Q: A tryptophan in one of the target's helices is the landmark of this site, which also has tyrosines, leucines and charged residues. The protein is ribosomal RNA large subunit methyltransferase H from Cyanobacteriota, possibly just one domain of it, and the binder is an 87-residue minibinder.

Target: MQGVKARIIAVGKIKKKWIAAGVNEYLKRLPRMEIQEIKDTGKEKEAEKILAMLKQYDNLIVLSEDGEMFDSIELSQLLNQEMAQDVVFAIGGQDGVSETLKQSARRVLSLSRLTFPHELARLILVEQIYRAQTIINHQSYHR

Starting binder: EEEEEETEEEREDREFRRKFGEQIFTEYIRKGFEQGKLSGDIEENVDEQVKKFFKFFGGYDPDSAEDLKEVKKLVKNILKEVKKEQQ

The two are predicted to dock like this:
């Protein structure tokens, strides 16, 4: 209960060292988070792989630039609600996510109307999950 | 009801978030210019885009004049670097 529990399935490797460092630092503060990398094989094959990695009742949330914008309070409510039954975030690779994956998601959310490289989107998501955790735990990081 | 002095752990967390929040925002601005989705008039558009972005990433309060001043200064410095890199 003390930490946010969720999984991130992300396509591709982080190449920039500062991004990898940032992800790792936030993950130290998120002991119940898991990140699973899959290979960049094209958005249709990636969608098949991601869907195959879901368990029954996983709550799939796809990140896409055309998704619904959210704020830190909304994210905290999503993650805190009903012990957030196995939330799984999916981040596509360089070509984005397929329409098939978006149609299978419970929510399609957007970090920004800008198109970010997938590795930066991963860092942004981890930071936002940490911020949501601080809201849930009433910590000072979020004001 | 008084909540208190910031603990050493809280201060370290605040400094940590500002460190990476600045880097994330730098990439946000850089990509916005590269994609043509931020105008060359970024200083005129800065209030809305920057407030939303920093609210998500850096723990800055978009309604704080002090935070907005700090963020605007950061935006100007990033813009200078981005334009220099494009030459």
């Amino acid at each position: 209960m003390q930490g946010v529990k969720a999984r991130i399935i992300a396509v591709g490797k982080i190449k920039k060292k500062w991004i990898a460092a940032g992800v790792n630092e936030y993950l130290k503060r998120l002991p119940r988070m898991e990140i699973q990398e899959i290979k960049d094989t094209g958005k249709e094959k990636e969608a098949e792989k991601i869907l195959a990695m879901l368990k029954q009742y996983d709550n799939l949330i796809v990140l896409s630039e055309d998704g619904e914008m959210f704020d830190s309070i909304e994210l905290s409510q999503l993650l805190n609600q009903e012990m957030a039954q196995d939330v799984v975030f999916a981040i596509g690779g360089q070509d984005g996510v397929s329409e098939t994956l978006k149609q299978s998601a419970r929510r399609v959310l957007s970090l920004s109307r800008l198109t970010f490289p997938h590795e930066l989107a991963r860092l942004i998501l981890v930071e936002q999950i940490y911020r949501a955790q601080t809201i849930i735990n009433h910590q000072s990081y979020h004001r | 009801e008084e909540e208190e002095e910031e603990t050493e752990e809280e201060r370290e967390d605040r400094e940590f978030r500002r460190k990476f929040g600045e880097q994330i925002f730098t990439e946000y601005i850089r990509k916005g210019f590269e994609q043509g989705k931020l105008s060359g008039d970024i200083e005129e558009n800065v209030d809305e885009q920057v407030k939303k972005f920093f609210k998500f990433f850096g723990g800055y309060d978009p309604d704080s004049a002090e935070d907005l001043k700090e963020v605007k200064k950061l935006v100007k410095n990033i813009l200078k670097e981005v334009k220099k890199e494009q030459q």

How are mutations judged?

A: Each step is compared with the reference, the best design so far. All structures and binding effects here are computed, and none is measured. The starting binder, our first reference, has no reliable placement on the target.

Q: What does F20→R + E27→G + F56→I do to the binder?

A: The predicted effect is negative. Positions 20 and 27 lie in the binder's first helix and 56 in its second. With no trustworthy pose before or after, contacts cannot explain the result, and no single mutation can be blamed.

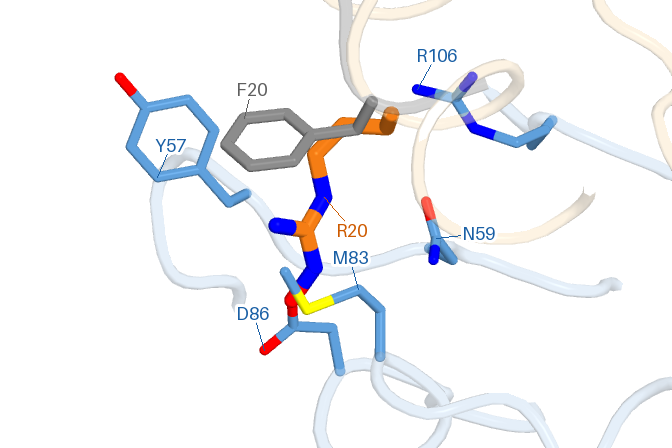
F20→R, with the old binder laid onto the new pose near target Y57, N59, M83, D86 and R106; old side chains are gray, new ones orange and target residues blue. In every panel, a dashed line is a polar contact in that particular model; the description keeps to bonds found in a majority of the models.

Q: And F20→Y alone?

A: Predicted binding is about unchanged. The tyrosine does take up a definite position, against target G22, E25 and Y26, but that brings no clear advantage. The start remains the reference.

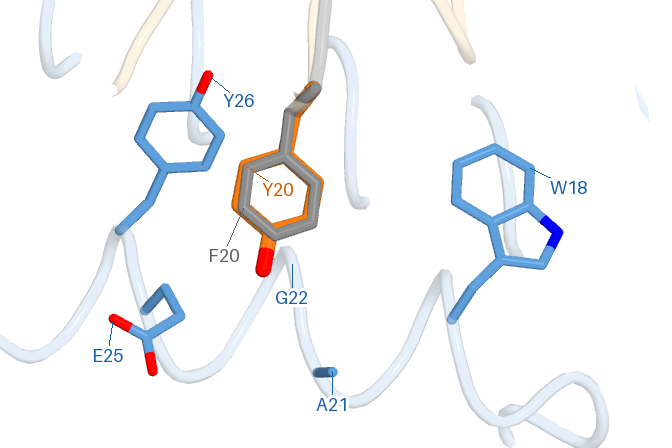
F20→Y beside target W18, A21, G22, E25 and Y26.

Q: What about F20→M?

A: It is predicted to improve binding, and this design becomes the reference. Where phenylalanine had no settled position, M20 lies against target W18, G22, Y26 and L123. Glycine has no side chain, so G22 leaves room on the helix surface. A flexible methionine may fit that space and reach W18 and L123 better than a rigid ring can.

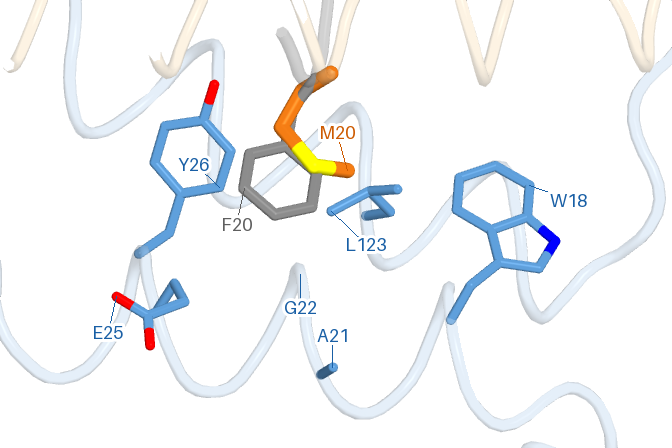
F20→M with target W18, A21, G22, E25, Y26 and L123.

Q: What happens with F16→R, a helical turn earlier?

A: The binder is less likely to bind, by the model. F16 rests against target E25, Y26 and R29. Arginine forms a salt bridge with E25, but gives up that packing and brings its positive charge close to R29. The bridge probably cannot repay both costs, so F16 stays.

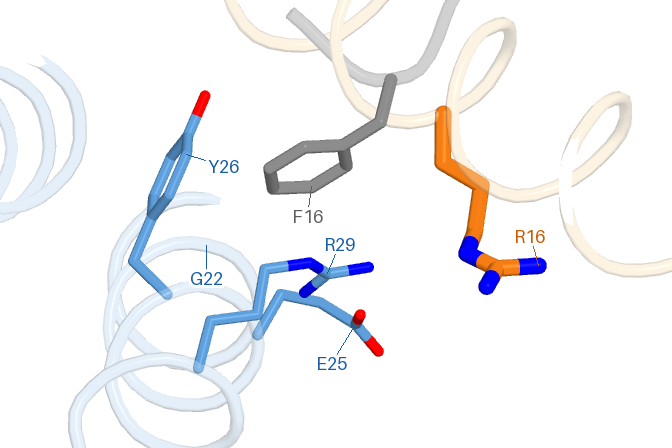
F16→R near target G22, E25, Y26 and R29.

Q: How does Q23→I fare?

A: Its predicted effect is negative. Binder Q23, in the first helix, leans on target W18, and with isoleucine the model cannot place the binder reliably. A side chain that branches close to the backbone may lie against the tryptophan less easily than slender glutamine.

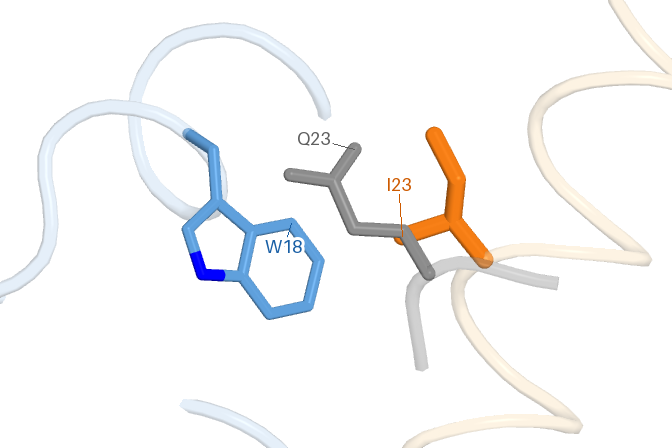
Q23→I next to target W18.

Q: What about D13→E + E27→R + K31→M, all in the first helix?

A: Together they are predicted to impair binding. In the reference, D13 forms a salt bridge with target R29 and both touches and hydrogen-bonds to Y130. E27 rests on target W18, and K31 grazes P117. The variant has no dependable pose. Lengthening the acid or reversing the charge beside W18 could each matter, but their effects cannot be separated.

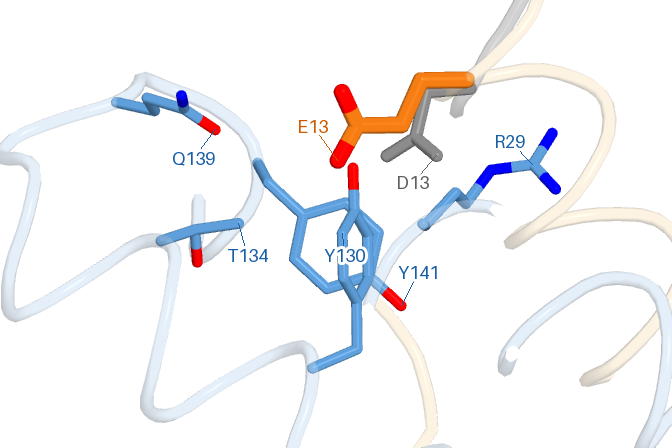
D13→E, with the variant laid onto the earlier pose, near target R29, Y130, T134, Q139 and Y141.

Q: And E10→A?

A: The predicted effect is neutral. Neither side chain at this first-helix position keeps steady contact with the target, which may be why the charge is dispensable. The reference keeps E10.

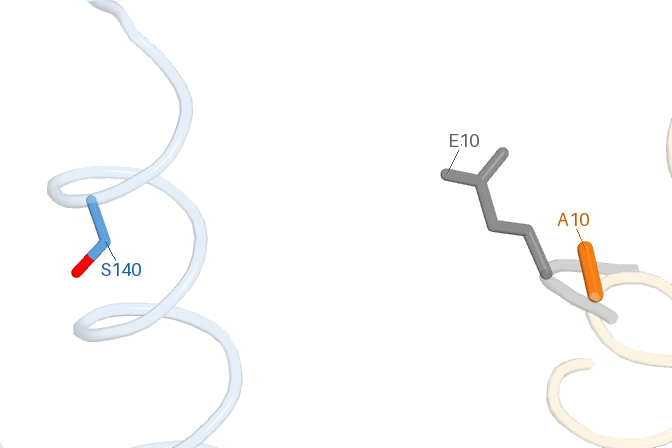
E10→A with target S140.

Q: What does F16→H do?

A: It probably impairs predicted binding, though this is uncertain. Histidine still touches target E25, but loses phenylalanine's contacts with Y26 and R29. Together with the arginine result, this suggests that the position prefers a broad, nonpolar ring.

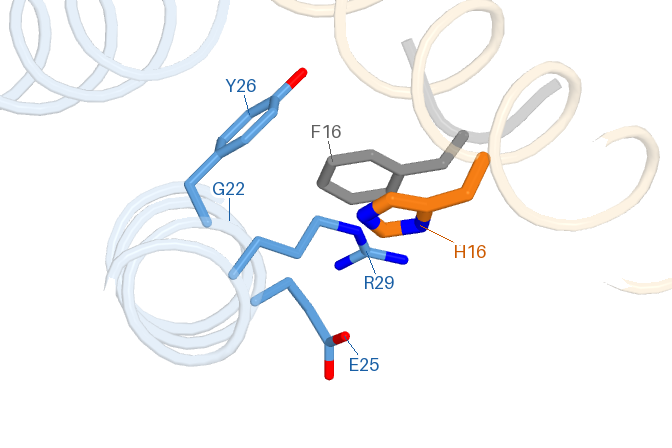
F16→H near target G22, E25, Y26 and R29.

Q: How about I24→L?

A: By the model, binding becomes less likely. Binder I24, in the first helix, nestles among target W18, L120, L123 and I124, whereas the leucine variant has no reliable pose. The two side chains have the same size and similar greasiness, so this patch seems sensitive to where the branch falls.

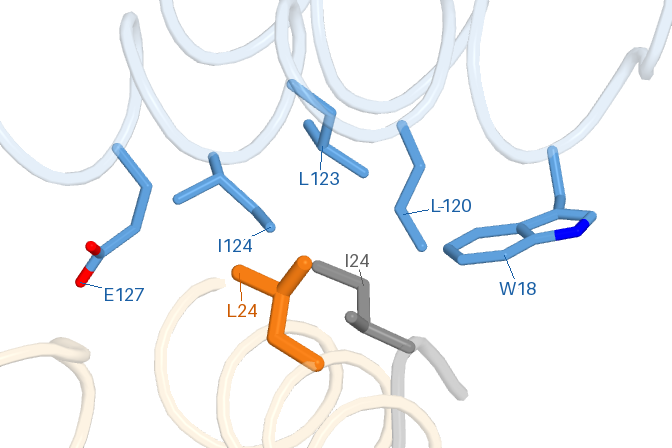
I24→L among target W18, L120, L123, I124 and E127.

Q: What comes of F56→L in the second helix?

A: The predicted effect is positive, and L56 joins M20 in the reference. F56 only brushes target E127, Q128 and R131. L56 makes a backbone hydrogen bond to Q128, and binder Y28 gains contact with target I124. Since that bond uses the backbone, the smaller side chain may help indirectly, by letting the binder settle closer.

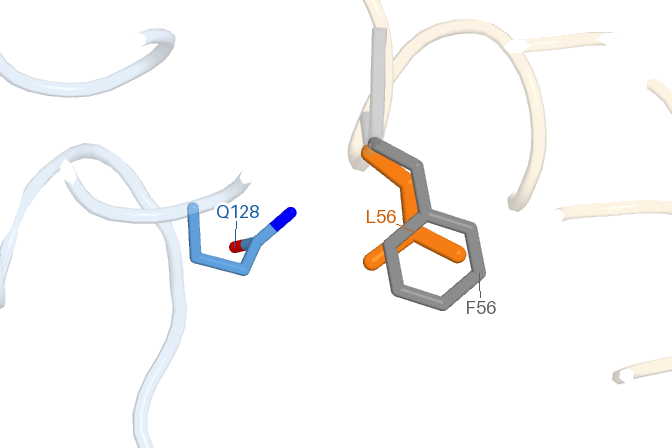
F56→L by target Q128, with the old binder laid onto the new pose.

Q: And Q23→W?

A: This is predicted to impair binding by a large margin. Glutamine's contact with target W18 gives way to a binder that the model cannot place with confidence. Two tryptophans can stack in principle, but there may be no room here. Both hydrophobic replacements suggest that shape matters more than greasiness at this position.

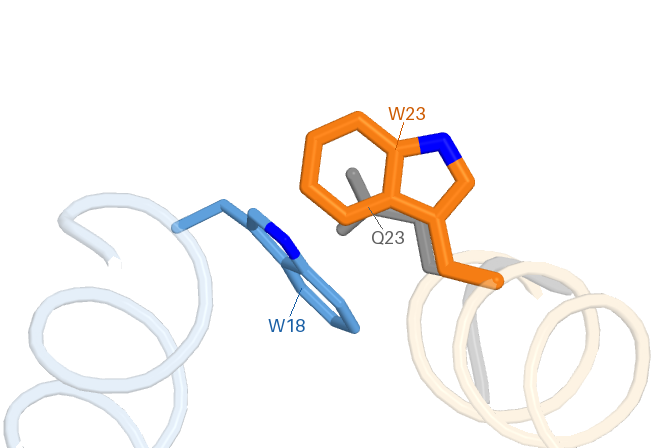
Q23→W next to target W18.

Q: What does K31→L do?

A: It makes the binder more likely to bind, by the model, and is carried forward. K31 now lies against target L114, F116 and P117, a nonpolar stretch of loop. Leucine keeps the contacts with F116 and P117. The gain plausibly comes from covering them without holding a charge beside a greasy surface.

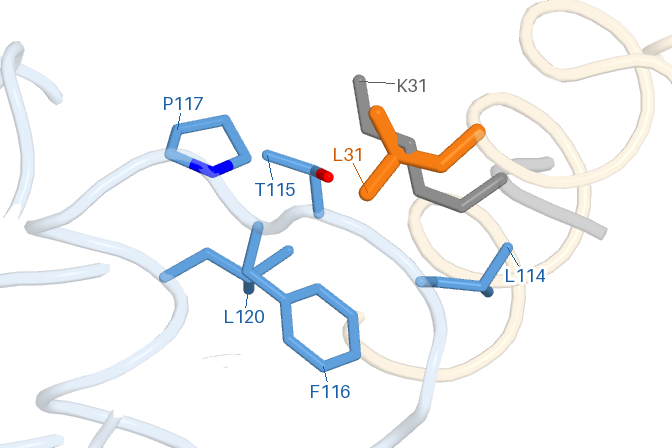
K31→L beside target L114, T115, F116, P117 and L120.

Q: What about V46→I?

A: Predicted binding stays about level. Neither valine nor isoleucine at this second-helix position has a lasting contact with the target, and the reference keeps V46.

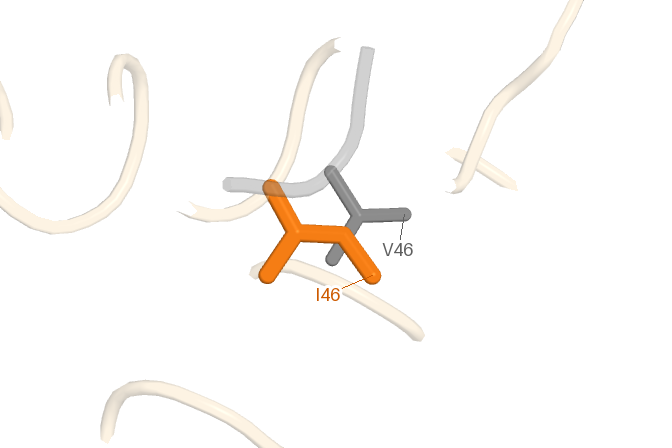
V46→I, with no target residue close enough to draw.

Q: And D41→N, in a binder loop?

A: The predicted effect is negative. Neither residue touches the target steadily, yet contacts disappear elsewhere: binder E27 with target L120, binder Q35 with L114, and the backbone hydrogen bond from binder L56 to R131. The aspartate may help hold the loop's shape, but the contacts do not establish a cause.

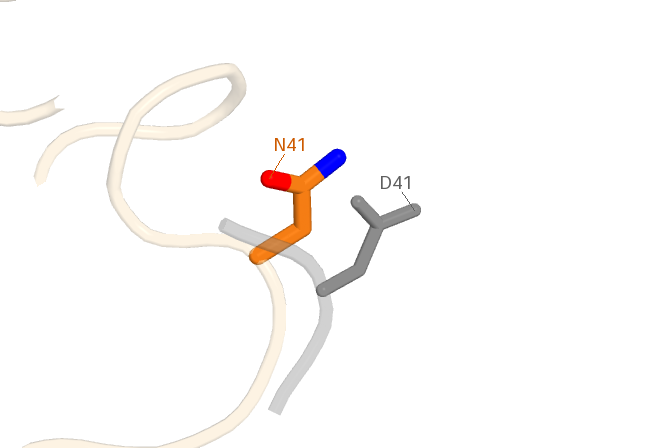
D41→N, with no target residue within drawing range.

Q: How does E5→N + Y28→M + V46→I turn out?

A: The combination is predicted to impair binding. Position 5, in a loop, and position 46 make no steady target contact before or after. In the first helix, Y28 lies against target L114 and F116, while M28 meets F116 and I124.

The pose also shifts. Binder L56 gains a backbone hydrogen bond to target S112, and binder F57 reaches S112 and L114. Meanwhile, binder D13, I24 and E27 lose their packing against target Y130, I124 and L120, respectively. Loosening the first helix may outweigh the gains, though no single mutation can be held responsible.

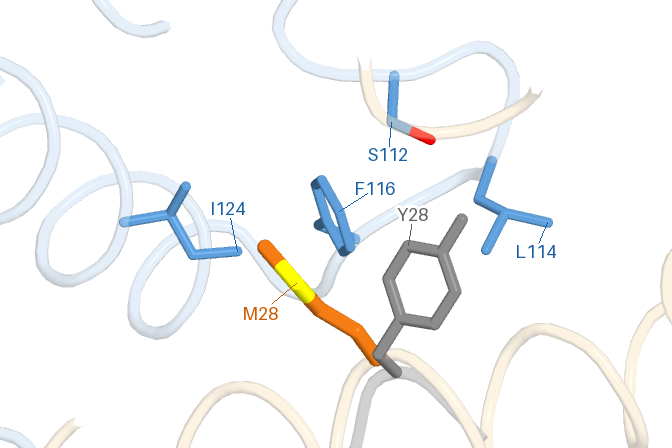
Y28→M with target S112, L114, F116 and I124.

Q: What about L56→E?

A: The model makes this binder less likely to bind. In the reference, L56 has backbone hydrogen bonds to target Q128 and R131. Glutamate keeps the latter, and adds a salt bridge with R131 and a hydrogen bond to target S72. However, the pose moves. Binder K37 gains a hydrogen bond to the backbone of target R113, but binder F54 and F57 lose their backbone bonds to R131, and Q35 leaves target L114. The new charge pair seems a poor trade for that backbone grip, so L56 stays.

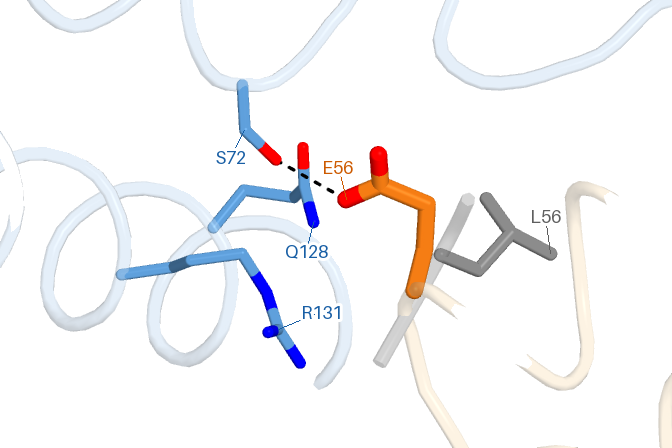
L56→E near target S72, Q128 and R131.

Q: And Y28→M + N77→K + K83→L?

A: The predicted effect is positive, and all three enter the reference. M28 keeps tyrosine's contact with target F116 but not with L114. Binder K37 gains a hydrogen bond to the backbone of target R113, while Q35 loses touch with L114. Positions 77 and 83, in the third helix, have no steady target contact before or after, so they may act through the binder's fold. Y28→M also appears in an unfavorable combination and is never tried alone, so it cannot claim the credit.

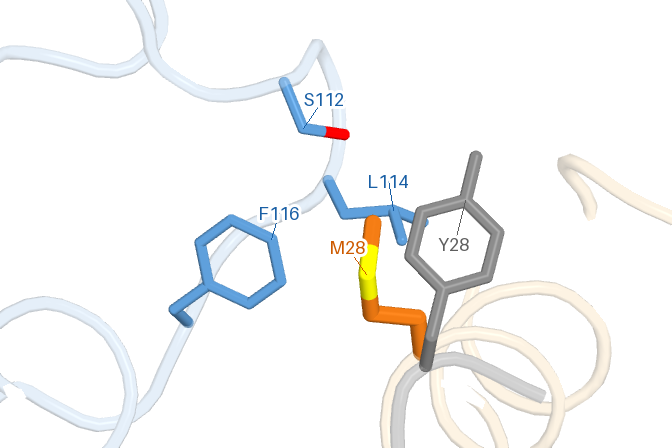
Y28→M with target S112, L114 and F116.

Q: Which design is best overall?

A: That last one, carrying F20→M + Y28→M + K31→L + F56→L + N77→K + K83→L. It is predicted to bind far better than the start, and its modelled interface is confident.

Final binder: EEEEEETEEEREDREFRRKMGEQIFTEMIRLGFEQGKLSGDIEENVDEQVKKFFKLFGGYDPDSAEDLKEVKKLVKKILKEVLKEQQ

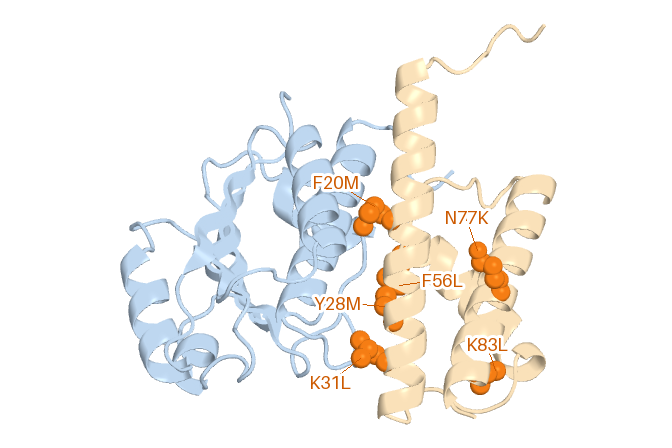
The whole final complex, with the target pale blue, the binder pale orange and side chains that differ from the start as orange spheres.

Q: What does this target want from a binder?

A: The predictions favor a helix with closely fitted, mostly nonpolar side chains. Binder F16 lays a ring across target E25, Y26 and R29. Flexible M20 fits among W18, G22, Y26 and L123, and branched I24 meets L123, I124 and E127. Binder M28 and L31 cover target F116, while the long, polar Q23 and E27 flank W18.

Polar contacts hold the edges, though most are not tested individually. Binder D13 pairs with target R29 and hydrogen-bonds to Y130, which binder R17 also touches. Binder Q35 and K37 bond to the target backbone at T115 and R113, and binder D61 pairs with target R143. The backbone of binder residues 54 to 57 engages target Q128 and R131, with leucine the preferred side chain tried at 56.

The predictions argue against arginine, and probably histidine, at binder position 16, and against isoleucine and especially tryptophan at 23. They also disfavor leucine at 24, asparagine at 41 and glutamate at 56. Above all, they caution against adding a salt bridge at the expense of existing packing or backbone hydrogen bonds.